# Variants of a minibinder against a NUMOD4 domain-containing protein

The target is a NUMOD4 domain-containing protein from Nocardiopsaceae, or possibly one domain of it.

Target sequence: MSDFSAVWRSIQACTGQEFRTKSGRPFTYTAHDGYVHLDNTDRSISRTDFSRAYALMPLRGPGRLTRLVQGPSYVFGILTDDRIRG

The binder is a helical minibinder of 91 residues.

Starting sequence: SPEEEAEAFEQFLIGNLQDLVLDLIGDPDVEIGLDDLREFFEGLNLRQLEAMERALKRIYRKLRRKGKRRAARKVRRAIRLVRRFIRARRQ

In silico complex, binder last:
């Protein structure tokens, strides 16, 4: 299991690439200054929120994240992608 | 204040509910929303569940007005689910 610093670097490196939610909805993001800014919404998701979600993995979906992080569908989609999970 | 904190958290929950609903009504080949909604609702108190029901009903009415019958049907399933949790909390 990669430490979270490596995971966060992968998230940063994938700025602008297409990701999908569990249901298959496509999105892109820009990672900047400790935040992920979703390009299709005005929501921003902190590095801390990603760290909280990562500590709970593996998960089967975003449901358990919904009380803990901003944008649980997007956080789940990012953390389960092979480019990030690696 | 505790009241202001509770209201702010309620708005946070509503925002995240809306994101889950987009996934629920999204790709018809992936049926993920109800299990995730169940996990979400399990952690909520009665006041929060009632707020989720109101939010779902607003979404349902909007989808019906737009003629999105399949999406509205999926949201109605979510409304039935949250009502089960509300009934359980009231007992």
């Amino acid at each position: 299991m990669s430490d979270f610093s490596a995971v966060w670097r992968s998230i940063q490196a994938c700025t602008g690439q297409e990701f999908r939610t569990k249901s298959g909805r496509p999105f892109t993001y820009t990672a900047h200054d400790g935040y992920v800014h979703l390009d299709n919404t005005d929501r921003s998701i902190s590095r801390t929120d990603f760290s909280r979600a990562y500590a709970l993995m593996p998960l089967r979906g975003p449901g358990r994240l919904t009380r803990l992080v901003q944008g649980p569908s997007y956080v789940f989609g990012i953390l389960t992608d092979d480019r990030i999970r690696g | 204040s505790p009241e202001e904190e509770a209201e702010a958290f309620e708005q946070f929950l509503i925002g995240n509910l809306q994101d889950l609903v987009l996934d629920l009504i999204g790709d018809p080949d992936v049926e993920i929303g109800l299990d995730d909604l169940r996990e979400f609702f399990e952690g909520l108190n009665l006041r929060q569940l009632e707020a989720m029901e109101r939010a779902l009903k607003r979404i349902y009415r909007k989808l019906r007005r737009k003629g999105k019958r399949r999406a509205a049907r999926k949201v109605r399933r979510a409304i039935r689910l949250v009502r089960r949790f509300i009934r359980a909390r009231r007992q």

The site on the target comprises a strand-and-loop segment from Thr21 to Pro26, the loop residue Arg43, and short helices and loops from Gly61 to Tyr74. All structures and changes in binding described here come from computation, not experiment. Each trial modifies the parent, the best design so far, and is compared with it.

## Trial 1: Leu20Thr and Asp36Tyr

In binder helix 1, Leu20 rests on target Pro62 and Thr66. In helix 2, Asp36 forms a salt bridge with target Lys22 and a hydrogen bond to the Gly63 backbone. Swapping both is expected to hurt. Thr20 only grazes the target, and Tyr36 keeps neither polar interaction, so either could be responsible.

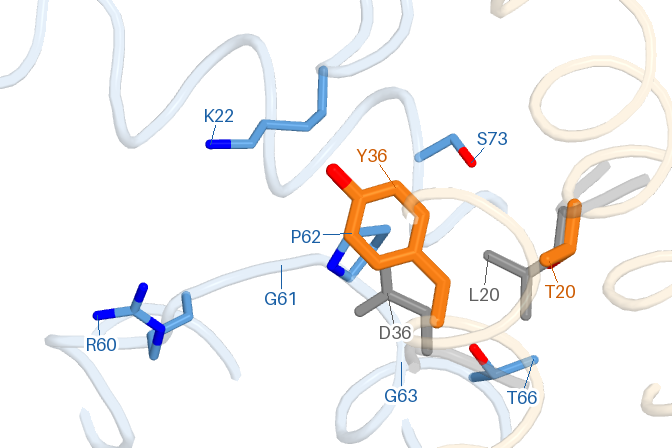
Leu20Thr and Asp36Tyr, with old side chains gray, new ones orange, and target residues including Lys22, Pro62 and Thr66 blue. Dashes in these pictures mark polar contacts in a single prediction; the text counts only contacts that most of the models share.

## Trial 2: Asp36Glu

This swap lengthens the acid that pairs with target Lys22 and lies along Gly61 to Gly63. The variant is inferior by the score. Glu36 retains the salt bridge and hydrogen bond but no longer packs against target Gly63, suggesting that the shorter acid fits better.

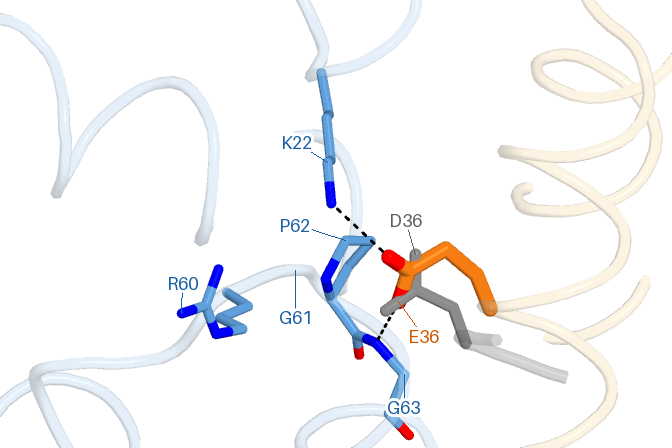
Asp36Glu beside target Lys22, Pro62 and Gly63.

## Trial 3: Leu13Tyr

Leu13, in binder helix 1, lies against target Arg67. Tyrosine leaves predicted binding about the same and is not kept. Its ring meets the same arginine, apparently adding little.

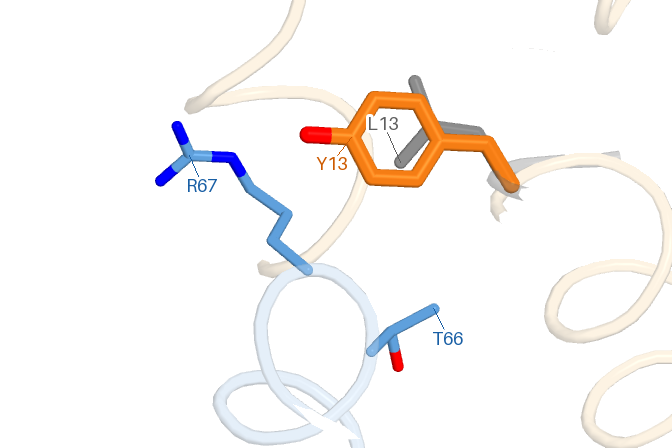
Leu13Tyr near target Thr66 and Arg67.

## Trial 4: Asp36Ala and Glu39Ile

Two acids leave binder helix 2: Asp36, the partner of target Lys22, and Glu39, which touches target Gly63 and bonds to the Arg64 backbone. The pair is expected to hurt greatly. No reliable complex emerges, perhaps because nonpolar side chains cannot replace these polar links.

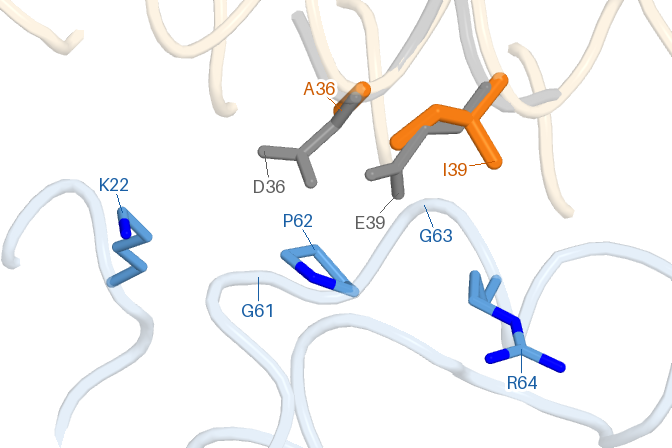
Asp36Ala and Glu39Ile with target Lys22, Gly63 and Arg64.

## Trial 5: Asn16Glu and Leu34Ile

Asn16, in binder helix 1, hydrogen-bonds to target Arg43 and the backbones of Thr66, Val69 and Gly71. Binder loop residue Leu34 has no lasting target contact. By the score, the double swap is far inferior. Its placement is uncertain, but the many bonds of Asn16 make that swap the likelier cause.

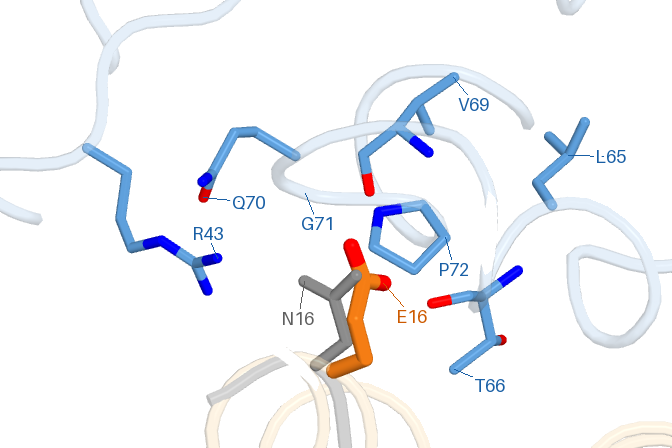
Asn16Glu, overlaid on the parent's pose, among target Arg43, Thr66, Val69 and Gly71.

## Trial 6: Gly43Gln

Gly43, in binder helix 2, just brushes target Arg67. Glutamine is expected to help and is carried forward. It packs against target Arg67 and bonds to the Gly63 backbone, while binder Asp36 lets go of Gly63. Binder Phe9 also reaches target Arg67. The new side chain probably fills space that glycine leaves empty, and may steady the helix.

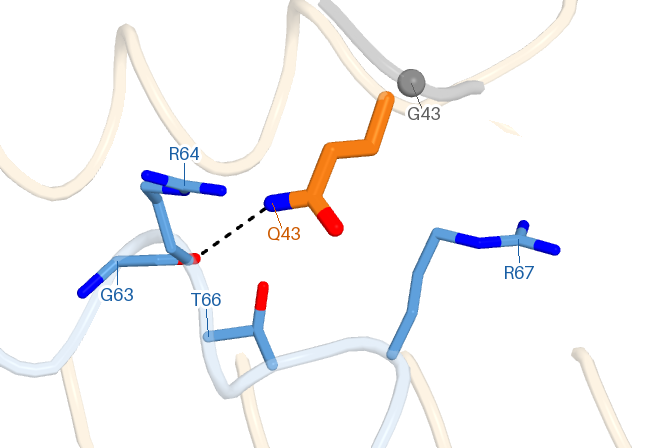
Gly43Gln next to target Gly63 and Arg67.

## Trial 7: Gly26Phe

Late in binder helix 1, Gly26 has only glancing contact with target Ser23. The phenylalanine variant is superior by the score and becomes the parent. Its ring lies across target Ser23, Gly24, Arg25 and Pro26, likely burying surface that glycine cannot reach.

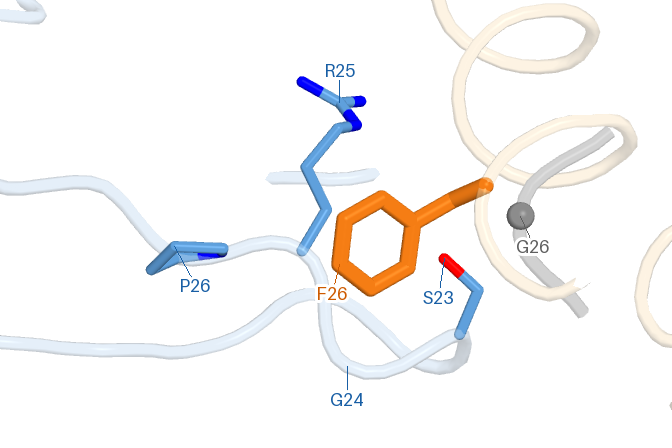
Gly26Phe alongside target Ser23 to Pro26.

## Trial 8: Asp23Val

Asp23, in binder helix 1, hydrogen-bonds to target Thr21 and Ser23 and forms a salt bridge with Arg25. Valine is expected to hurt severely. The binder cannot be placed with confidence, plausibly because valine offers neither charge nor side-chain hydrogen bonds to this polar patch.

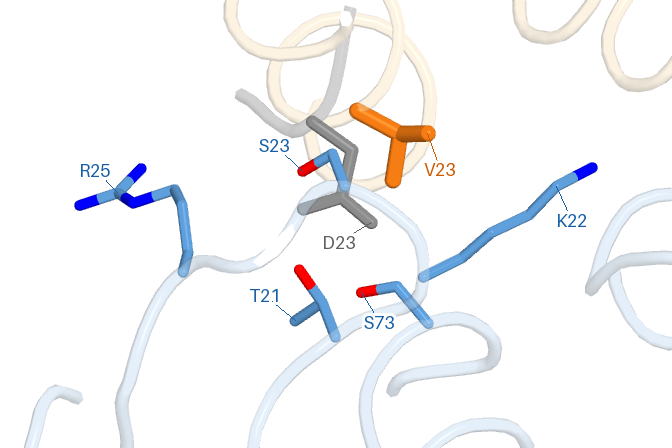
Asp23Val with target Thr21, Ser23 and Arg25.

## Trial 9: Asp36Leu and Phe40Asp

In this parent, Asp36 engages target Lys22 and, once more, Gly63. One helical turn along, binder Phe40 sits on target Thr66. Together the swaps are far inferior by the score. Leu36 makes no persistent contact and Asp40 merely skims the target, so the relocated acid seems to replace neither the salt bridge nor the packing.

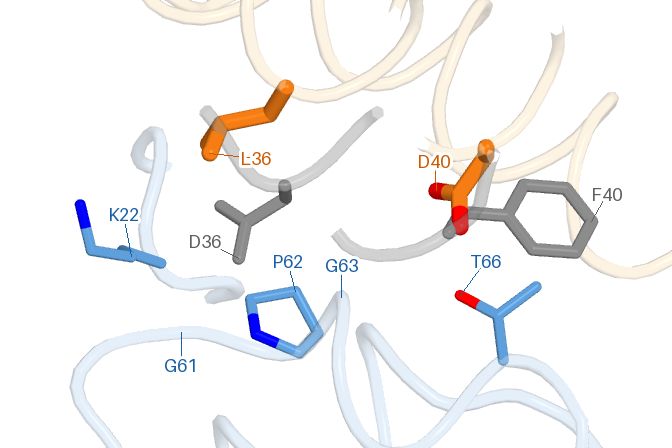
Asp36Leu and Phe40Asp near target Lys22, Gly63 and Thr66.

## Trial 10: Asn16Glu

Binder Asn16, bonded to target Arg43 and the Thr66, Val69 and Gly71 backbones, now changes alone. Glutamate is expected to hurt greatly. No dependable bound structure results. An amide both donates and accepts hydrogen bonds, whereas this longer, charged side chain only accepts them, which probably suits the target's backbone carbonyls poorly.

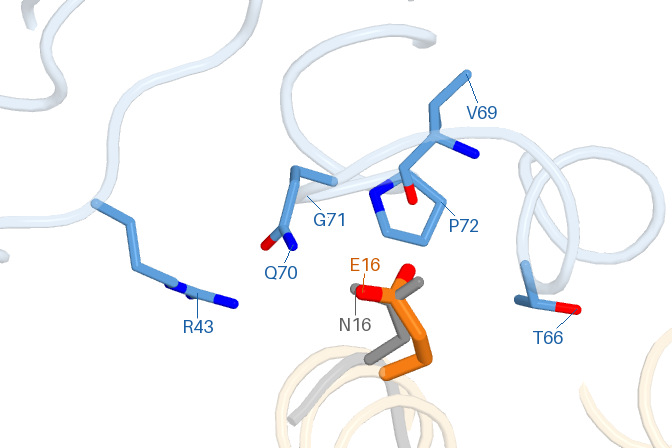
Asn16Glu amid target Arg43, Thr66, Val69 and Gly71.

## Trial 11: Asn16Ile

Isoleucine replaces the same amide, which also touches target Pro72. The result is far inferior by the score. Its binding geometry is unresolved, but roughly similar size seems insufficient without hydrogen bonding.

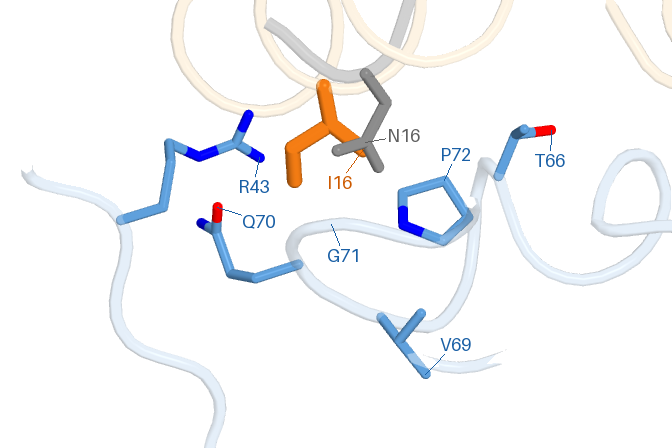
Asn16Ile, superimposed on the parent's pose, with target Arg43, Val69 and Pro72.

## Trial 12: Asn16Phe and Asp19Met

Both of these helix 1 residues engage target Arg43, Asn16 by hydrogen bond and Asp19 by salt bridge. Asp19 also contacts target Arg25 and Tyr74. The two swaps are expected to hurt badly. No trustworthy complex forms in the model. Losing Asn16 could suffice, leaving the role of methionine unknown.

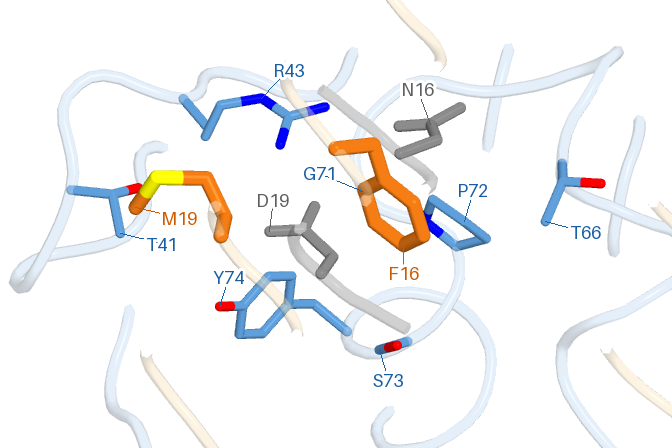
Asn16Phe and Asp19Met, laid onto the parent's pose, near target Arg43, Pro72 and Tyr74.

## Trial 13: Phe12Gln and Phe40Met

Phe12, in binder helix 1, lies over target Arg67, Val69 and Gln70, while binder Phe40 meets target Thr66. The variant is superior by the score, and both swaps pass into the parent. Gln12 bonds to the target's Val69 backbone and still touches Gln70, and Met40 stays on Thr66. New hydrogen bonds also join binder Asp19 to target Tyr74 and binder Gln43 to target Thr66. These bonds may explain the gain, though neither swap can be credited alone.

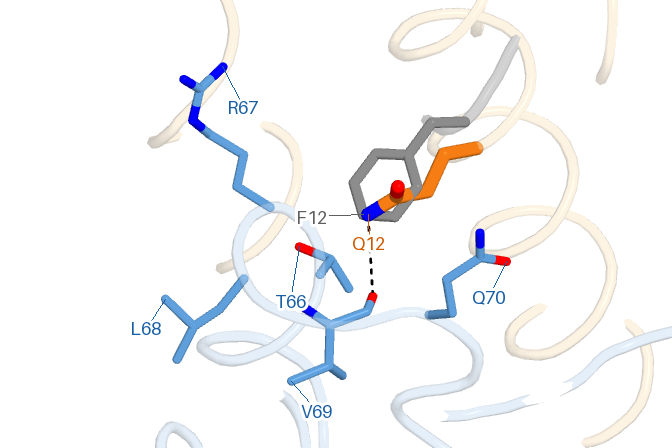
Phe12Gln beside target Arg67, Val69 and Gln70.

## Trial 14: Gly15Glu and Leu20Arg

In binder helix 1, the Gly15 backbone bonds to target Arg43, and Leu20 touches target Pro62. Introducing both charges is expected to hurt sharply. The binder's position becomes uncertain. Crowding at position 15 or an arginine facing an already basic site could be the cause.

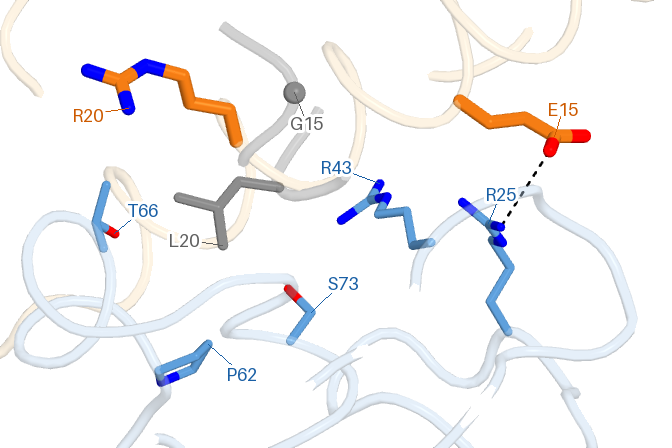
Gly15Glu and Leu20Arg with target Arg25, Arg43 and Pro62.

## Trial 15: Leu20Tyr

Tyrosine replaces the leucine resting on target Pro62. By the score, it is inferior. Tyr20 bonds to target Thr66 and the Pro62 backbone and reaches Pro72. However, binder Gln43 loses its bond to Thr66, and binder Leu13 and Leu44 leave target Arg67. The larger ring appears to gain contacts at its neighbors' expense.

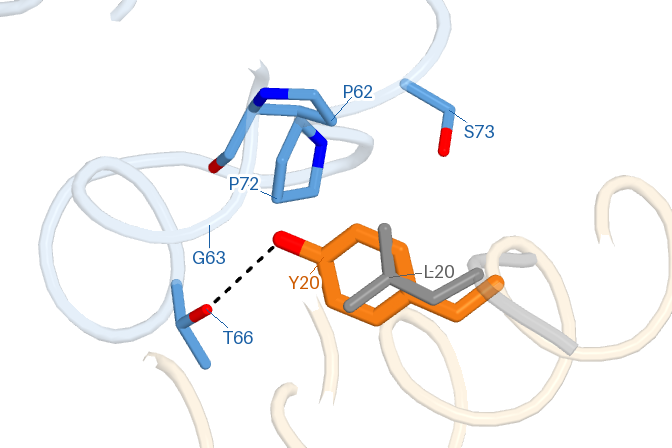
Leu20Tyr among target Pro62, Thr66 and Pro72.

## Trial 16: Asp23Glu

Binder Asp23 now bonds to target Thr21, Ser23 and Ser73 and pairs with Arg25. Lengthening it is about neutral by the score, so the parent stands. Glu23 keeps the salt bridge and the bonds to Thr21 and Ser23 while nearby contacts rearrange, suggesting room for either acid.

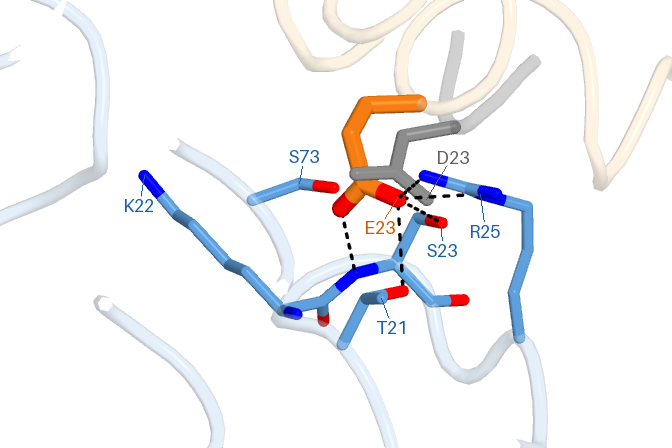
Asp23Glu near target Thr21, Ser23, Arg25 and Ser73.

## Trial 17: Leu20Tyr and Glu42Tyr

Leu20, against target Pro62, changes along with Glu42, a binder helix 2 residue without a stable target partner. The combination is expected to hurt. Tyr42 finds no steady partner either, while Tyr20 again bonds to target Thr66 as binder Gln43 releases it. Position 20 probably accounts for the result.

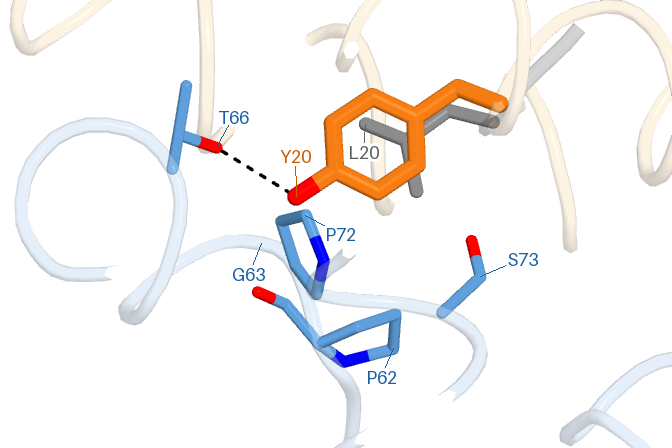
Leu20Tyr next to target Pro62, Thr66 and Pro72.

## Trial 18: Asn16Glu

This swap recurs in the parent carrying Gln12 and Met40, where Asn16 retains its bonds to target Arg43 and the nearby backbone. Glutamate is again far inferior by the score. No convincing complex appears, so the newer residues do not seem to compensate for the lost amide.

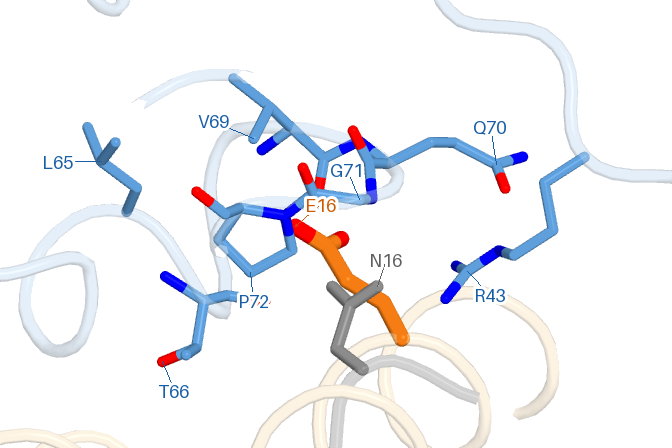
Asn16Glu, placed on the parent's pose, with target Arg43, Thr66, Val69 and Gly71.

## Trial 19: Asp19His

Binder Asp19 forms a salt bridge with target Arg43 and hydrogen bonds with Tyr74 and, through its own backbone, Arg25. Histidine is expected to hurt. It keeps the Tyr74 bond and touches target Thr41, but the salt bridge disappears, as do the bonds from binder Gly15 and Asn16 to Arg43. The acid may hold that arginine in place for its neighbors.

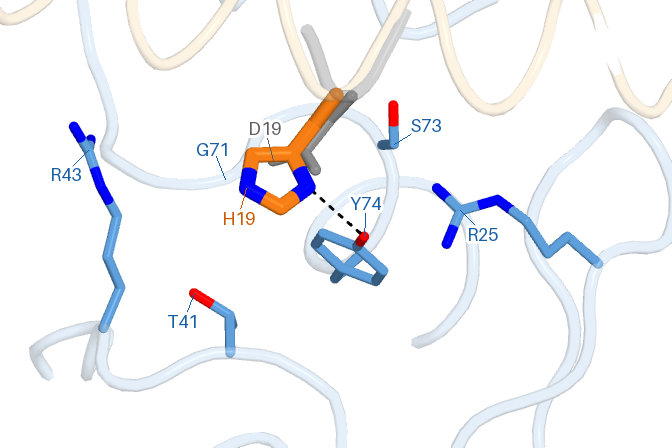
Asp19His beside target Thr41, Arg43 and Tyr74.

## The resulting design

The best design comes from trial 13 and carries Phe12Gln, Gly26Phe, Phe40Met and Gly43Gln. It is far superior to the start by the score, and its interface is predicted with confidence.

Final sequence: SPEEEAEAFEQQLIGNLQDLVLDLIFDPDVEIGLDDLREMFEQLNLRQLEAMERALKRIYRKLRRKGKRRAARKVRRAIRLVRRFIRARRQ

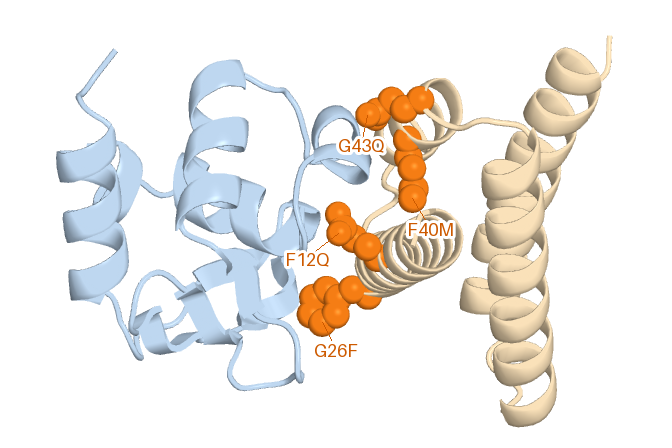
The final complex, with the target pale blue, the binder pale orange, and side chains that differ from the start as orange spheres.

## What this target wants from a binder

The predictions favor a polar core on binder helix 1. Position 16 calls for asparagine, bonding to the target backbone and Arg43. Position 19 favors aspartate against target Arg43 and Tyr74, and position 23 accepts either acid against target Thr21, Ser23 and Arg25. On helix 2, aspartate is preferred to glutamate at position 36, beside target Lys22.

Around this core, the models favor phenylalanine at binder position 26, covering target Gly24 to Pro26, and glutamine at 43, reaching target Gly63 and Arg67. Glutamine at 12 and methionine at 40 are supported only as a pair. Leucine remains the preferred residue at 20, while 13 tolerates leucine or tyrosine.

The predictions argue against replacing binder Asn16, removing the charge at 19 or 23, and putting tyrosine at 20. Double swaps that remove Asp36, or that charge both 15 and 20, also fare poorly. Extra hydrogen bonds do not guarantee better predicted binding when a side chain displaces the contacts around it.